The target is a protein from an unclassified Haladaptatus, assigned to the glycerol dehydratase reactivase beta/small subunit family. The site spans a helix, the neighboring strands and loops, and the N-terminal tail.

Target sequence: MSNTVPSLRPQILVYHHGGRCDVLDFVEYGIEEEGVPWQVERIPRDELLMVANMAAEDSRLGIGIAIGDGNPSRIVLQHERMPEEQPIFDLSSPTTTQARLLGANSARLAKRTPLKRIRE

The binder is a 115-residue nanobody that starts as: QVQLQESGGGLVQAGGSLRLSCAASGSIVRYFPITWYRQAPGKQREWVATMSPSGRKLYASSVEGRFTLSRDNAKNTVYLQMNSLKPEDTAVYYCNLNLNGVDYWGQGTQVTVSS

The two are predicted to dock like this:
Amino acid sequence: MSNTVPSLRPQILVYHHGGRCDVLDFVEYGIEEEGVPWQVERIPRDELLMVANMAAEDSRLGIGIAIGDGNPSRIVLQHERMPEEQPIFDLSSPTTTQARLLGANSARLAKRTPLKRIRE
Amino acid sequence: QVQLQESGGGLVQAGGSLRLSCAASGSIVRYFPITWYRQAPGKQREWVATMSPSGRKLYASSVEGRFTLSRDNAKNTVYLQMNSLKPEDTAVYYCNLNLNGVDYWGQGTQVTVSS
């Protein structure tokens, strides 16, 4: 009973470099709109393909997002079953609309519903 | 309630080694990222290294090749082996865990590297 940790529920994991930015906010909005739990953690590394793969492996849903707040900014959506070099989405200099769609798609991937197109 | 306790700090000459321990209450080390930070007097707290739940080990560039993470899940403990220490490594070292958006910190352990 007391050995159960409530925070171990299945969640999408979002690992971000550390700077607060609009991209992170809009990723979170997209996930929330689709109704899937997520948690944000700071991992201050720039190797975003590796970070996204790690987030997917750490996630009990098998879904991870890496966010780089450099110039240009970047977001990567990954699933645990995909090769590290072949993420589901890898967006450079995303708009807030694209970030929101990527967030929604991470939740849709968890729910196995059709993904939304992300247009430039 | 999550509690973290660092140990293993001390005074060492440059080029020496120390091993820090971060013991967590409860069996949580394998489920959450455990991060080492350090803070020198008058400076901002600096990320040092992170052990991911899947066992991946990430290091700041300033310590990569010199510091090594390991863990013992049975003891709910993460270790930081610090080799080839430099005076610039002098700081209070803290371990950190984030649980549901709340940061938990240990009290810190002092590492002093004399030249």

All structures and binding effects here come from computation, and none has been measured. Numbering runs sequentially along each chain and follows no antibody scheme. Each round mutates the working design, meaning the best so far, and is compared with it.

Round 1 is P53->K/N100->L. This variant is predicted to bind far more weakly than the starting design. Binder P53 in CDR2 rests against target D58, while N100 in CDR3 only grazes target S7 and Q39. The variant has no reliable pose. Losing proline's rigidity may unsettle CDR2, but the two mutations can't be separated, and neither is kept.

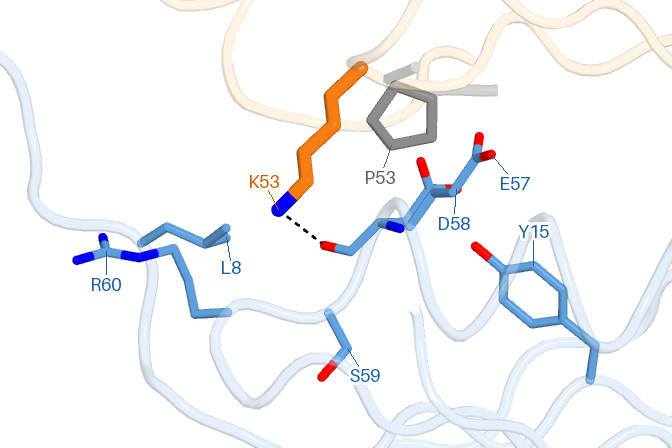
P53->K near target Y15, E57 and D58, with the old side chain gray, the new one orange and target residues blue. Dashes in these pictures mark polar contacts in a single prediction; the text counts only contacts that most of the models share.

Round 2 is I28->R/R56->K. Here's what the pair does to this binder: it sharply lowers predicted affinity. I28 in CDR1 only brushes target V5, but R56 in CDR2 hydrogen-bonds to target N53, lies against M54 and forms salt bridges with E57 and E84. No convincing complex emerges. Lysine keeps the charge, but probably can't reach as many partners as arginine's broad guanidinium group.

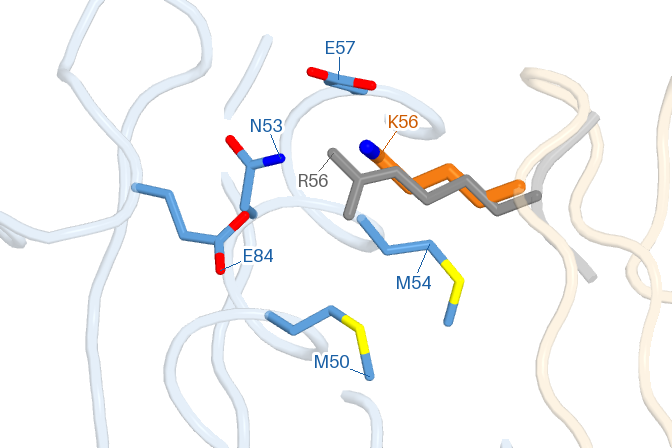
R56->K among target N53, M54, E57 and E84.

Round 3, L99->Y on the target: a probable wash. L99 in CDR3 has no steady contact, whereas tyrosine reaches target P6 and Q39, and binder F32 also picks up Q39. The extra contact brings no predicted advantage, so the starting design stays.

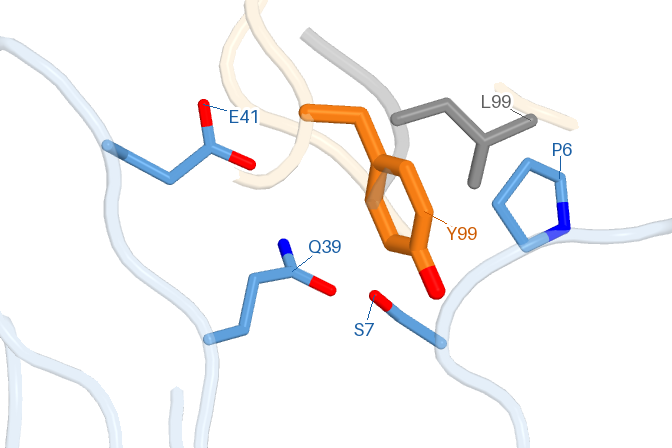
L99->Y near target P6 and Q39, with the old binder laid onto the new pose.

In round 4, S52->P/Y59->G/N100->Q is expected to bind much more weakly than the working design. In CDR2, S52 sits against target M54 and Y59 skims target R45, while binder N100 lightly touches target S7 and Q39. The variant can't be placed with confidence. Proline restricts the backbone and glycine loosens it, so either might distort CDR2.

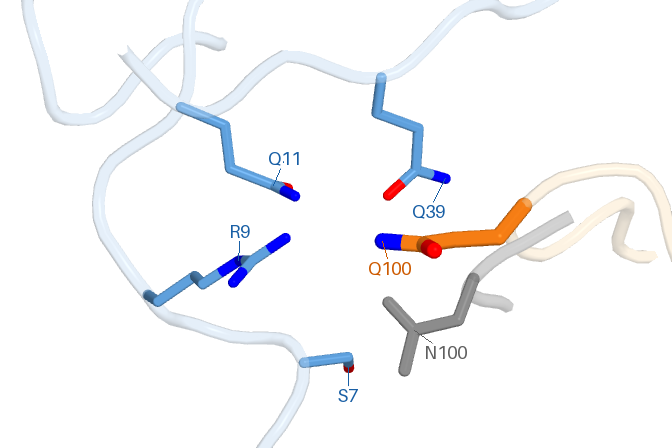
N100->Q near target S7 and Q39, with the variant laid onto the earlier pose.

Round 5 is I28->R/L99->Y, and here's what it does: it raises predicted affinity and becomes the working design. Binder R28 has no steady partner, and Y99 only grazes target Q39. Elsewhere, binder Y31 gains target S7 and binder S54 gains target E57, while binder L58 loses target R45. Since L99->Y alone is neutral, R28 seems to help here, perhaps indirectly. That also makes R56->K the likelier culprit in round 2.

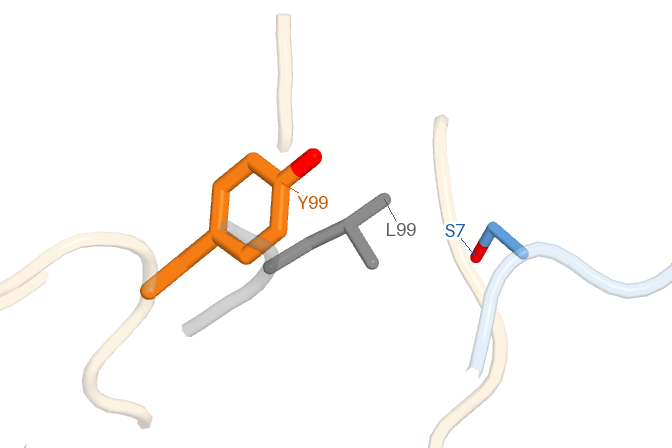
L99->Y beside target S7.

Round 6, S52->R/N100->R on the target: a large predicted impairment. Binder S52 lies against target M54, and binder N100 is at the edge of target Q39. With both arginines there is no dependable pose. Crowding is a plausible reason, particularly where a small serine faces the helix.

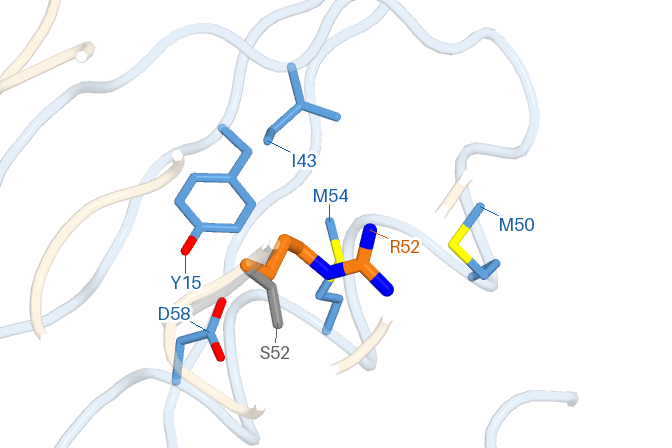
S52->R near target M54 and D58, with the variant laid onto the earlier pose.

In round 7, the Y31->W variant is predicted to bind more weakly than the working design. Y31 in CDR1 lies along target S7 and L8. Tryptophan meets target V5 instead, and binder F32 gains target P6. The larger ring apparently fits this stretch of the tail less well, so tyrosine stays.

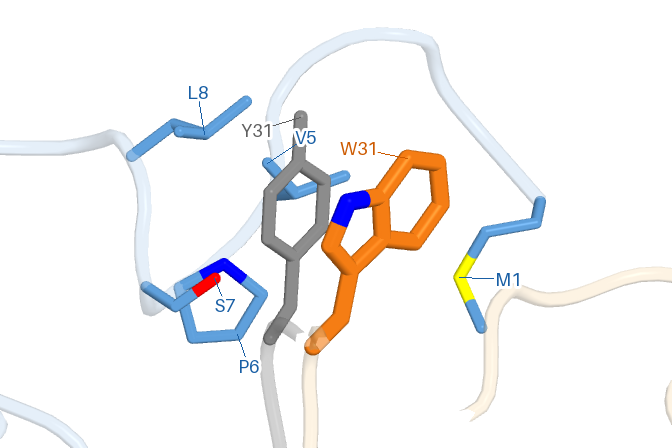
Y31->W alongside target V5, P6, S7 and L8.

Round 8 is F32->R/P53->N. Here's its effect: computed affinity drops steeply. Binder position 32 trades a light touch on target E41 for one on Q39. Position 53 leaves target D58 for E41, making a backbone hydrogen bond there. The pose shifts, and although CDR2 gains contacts, including a salt bridge from R56 to target D58, CDR1 loses its packing against target S7, L8 and Y15. Those losses may outweigh the gains.

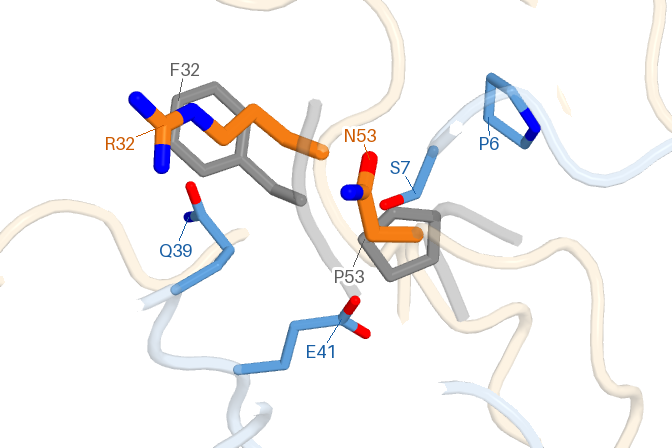
F32->R/P53->N near target Q39 and E41, with the old binder laid onto the new pose.

Round 9, P33->V/Y99->E/D103->N on the target: a probable impairment, and a large one. P33 in CDR1 nestles against target Y15, E41 and I43, whereas valine only skims the first two. In CDR3, E99 has no steady partner and N103 gives up the salt bridge to target R42. The shifted pose adds hydrogen bonds to target D58 and Q39 but breaks the one from binder Y37 to R42. No single mutation can be blamed.

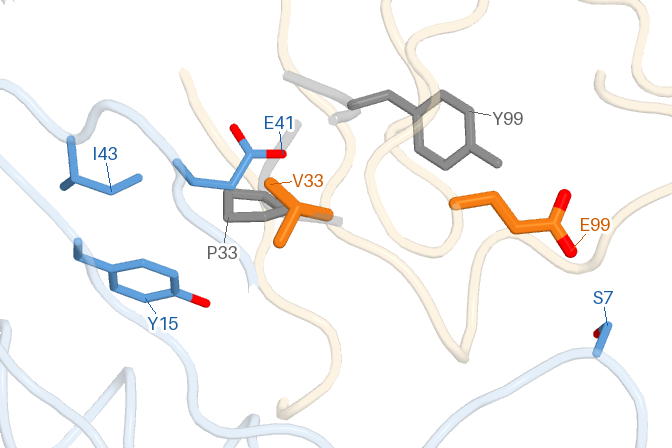
P33->V/Y99->E with target S7, Y15, E41 and I43.

Round 10 is N98->I. Here's what that does to this binder: it raises modelled affinity, so it is carried forward. N98 in CDR3 only brushes target V40, E41 and R42, while isoleucine settles against R42. Arginine has an aliphatic stem beneath its charged tip, and a branched hydrophobic residue probably makes better use of that kind of surface.

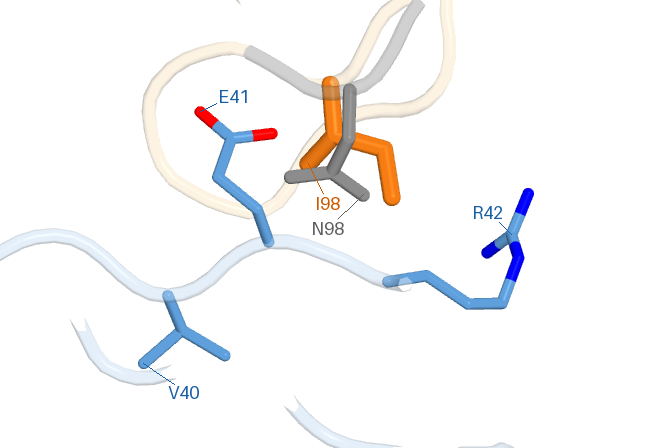
N98->I against target V40, E41 and R42.

In round 11, P53->E is expected to give far weaker binding than the working design. The proline that rests on target D58 is gone, and no reliable pose remains. Glutamate would bring negative charge close to target D58 and E41. Still, variants carrying lysine or asparagine here also fare badly, albeit with other mutations, so losing proline's shape may be the common problem.

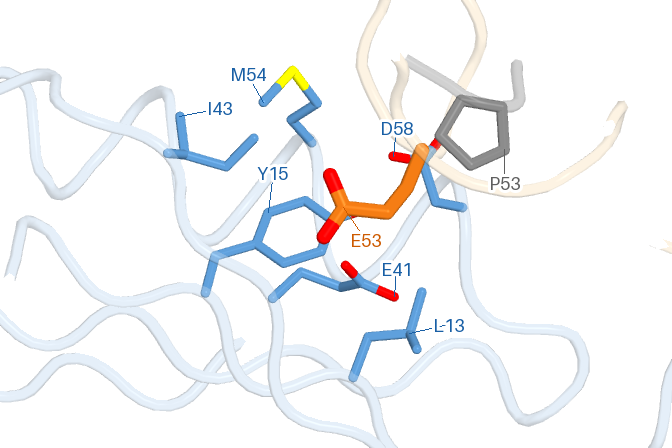
P53->E near target E41 and D58, with the variant laid onto the earlier pose.

Round 12, L58->M/Y99->N on the target: a severe predicted impairment. Methionine in CDR2 keeps leucine's contacts with target M50 and M54 and adds I43 and R45, while binder Y59 gains a backbone hydrogen bond to R45. Binder N99 grazes target N3, T4 and E41 as well as tyrosine's partner, Q39. The contacts don't explain this drop, and both mutations are discarded.

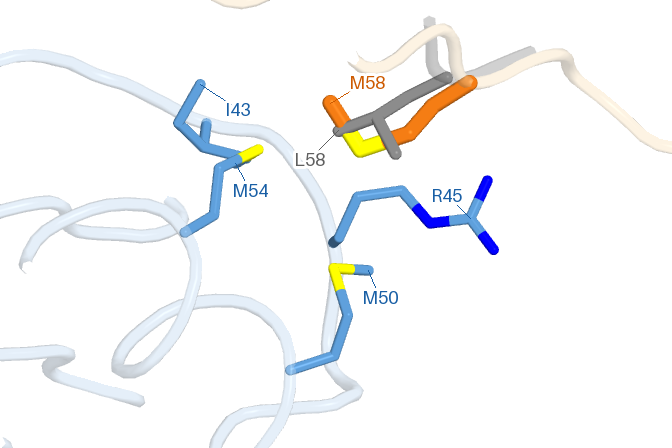
L58->M among target I43, R45, M50 and M54.

In round 13, P33->N/G101->N is expected to bind on par with the working design. Binder N33 replaces proline's packing with hydrogen bonds to target Y15 and E41. In CDR3, where glycine hardly reaches target Q39, N101 lies against it and makes backbone hydrogen bonds involving target W38, Q39 and V40. The pose shifts, however, and binder Y37, S52 and S54 lose interactions with target R42, M54 and D58, respectively. Gains and losses seem to cancel, and the working design is unchanged.

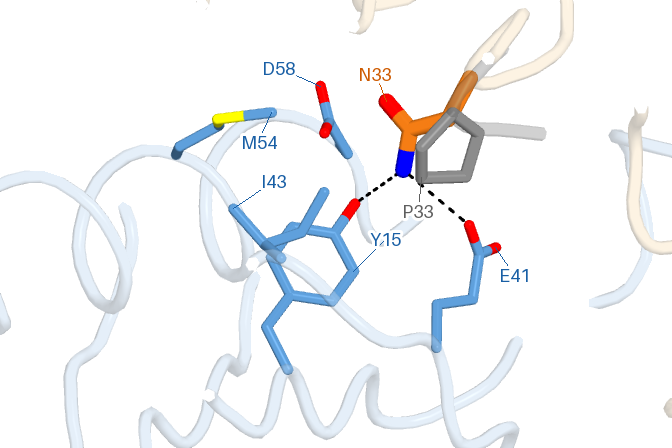
P33->N facing target Y15, E41 and I43.

Round 14 is F32->H/R56->S, and here's the effect: much lower predicted affinity. Binder F32 only skims target E41, whereas binder R56 engages target N53, M54 and E57. The variant has no trustworthy pose. Serine lacks both the reach and the charge of arginine, though the histidine may share the blame.

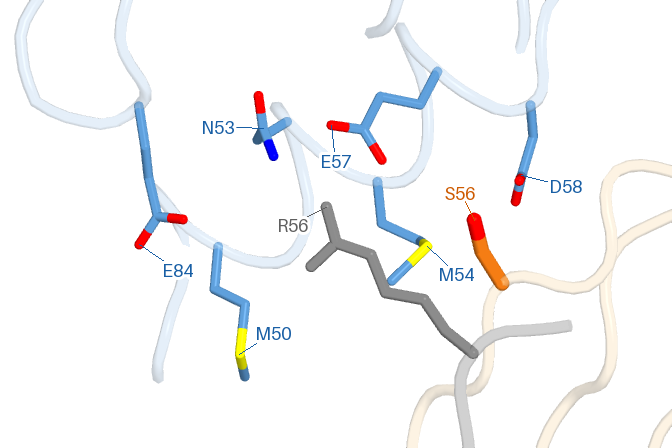
R56->S near target N53, M54 and E57.

Round 15, F32->V on the target: a probable major impairment. Both side chains make only glancing contact with target E41, so the contacts don't account for it. The aromatic ring may support the shape of CDR1, which would also fit rounds 8 and 14. Phenylalanine stays.

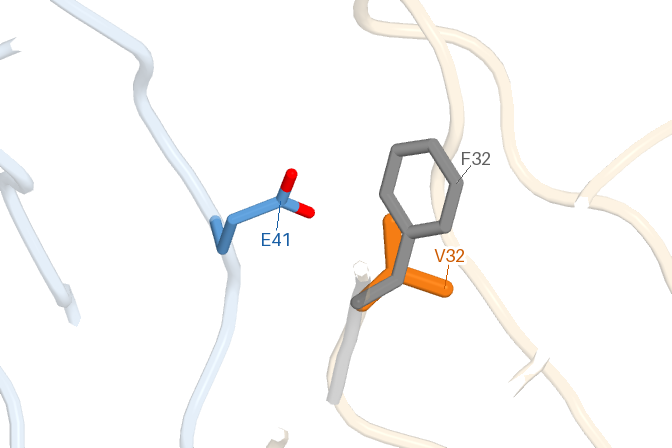
F32->V beside target E41.

In round 16, R28->I/P33->N/G101->N is predicted to bind more strongly than the working design, and it takes over. The restored binder I28 meets target P6, where arginine has no steady contact. Binder N33 again hydrogen-bonds to target Y15 and E41, and binder N101 bonds to target Q11, W38 and Q39. The pose shifts with the same losses as in round 13, but binder Y31, F32 and T50 gain target P6, L8 and I43, respectively. Only R28->I separates this variant from that one, so isoleucine appears to pay off once the asparagines are present, although arginine seems helpful in round 5.

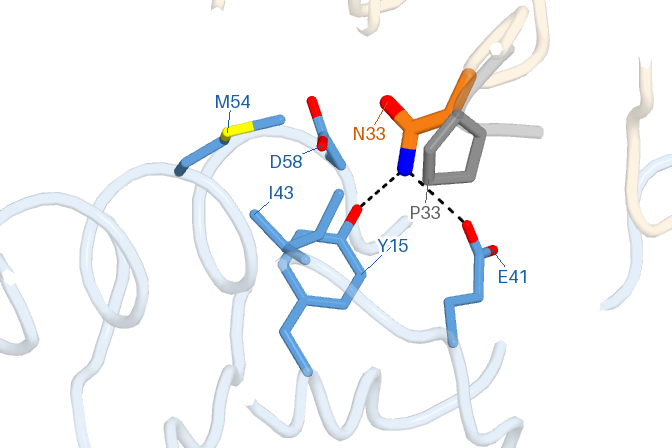
P33->N with target Y15, E41 and I43.

That variant is the best overall. It carries P33->N/N98->I/L99->Y/G101->N relative to the start and is predicted to bind far better, with a confidently modelled interface.

Final sequence: QVQLQESGGGLVQAGGSLRLSCAASGSIVRYFNITWYRQAPGKQREWVATMSPSGRKLYASSVEGRFTLSRDNAKNTVYLQMNSLKPEDTAVYYCNLIYNNVDYWGQGTQVTVSS

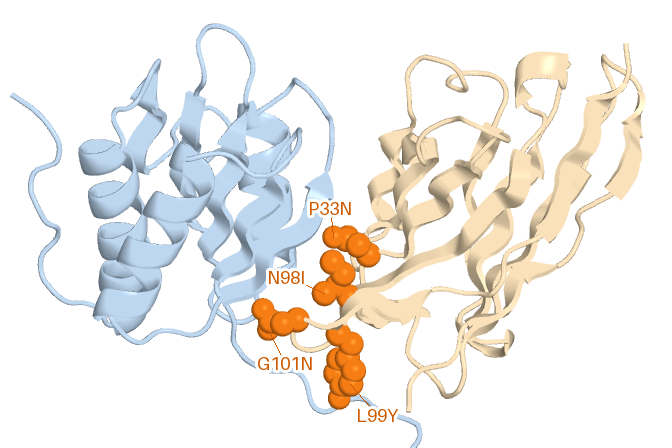
The final complex, with the target pale blue, the binder pale orange and side chains that differ from the start as orange spheres.

So what does this target want? Along its tail (V5, P6 and L8), the predictions favor hydrophobic and aromatic binder residues: I28, Y31, F32 and Y99. On the strands, they favor hydrophobic I98 against target Q39 and E41, plus neutral hydrogen-bonding groups, with binder N33 facing target Y15 and E41 and binder N101 facing target Q11, W38 and Q39. That asparagine pair comes out ahead only alongside I28. At the helix, they favor keeping binder P53 against target D58, binder R56 paired with target E57, and binder L58 on target M50 and M54.

The clearest things to avoid in the binder are tryptophan at 31, valine at 32 and glutamate at 53, each of which lowers predicted binding by itself. Replacing S52, R56 or N100 also looks risky, as does L58->M/Y99->N, though that evidence comes only from combined mutations.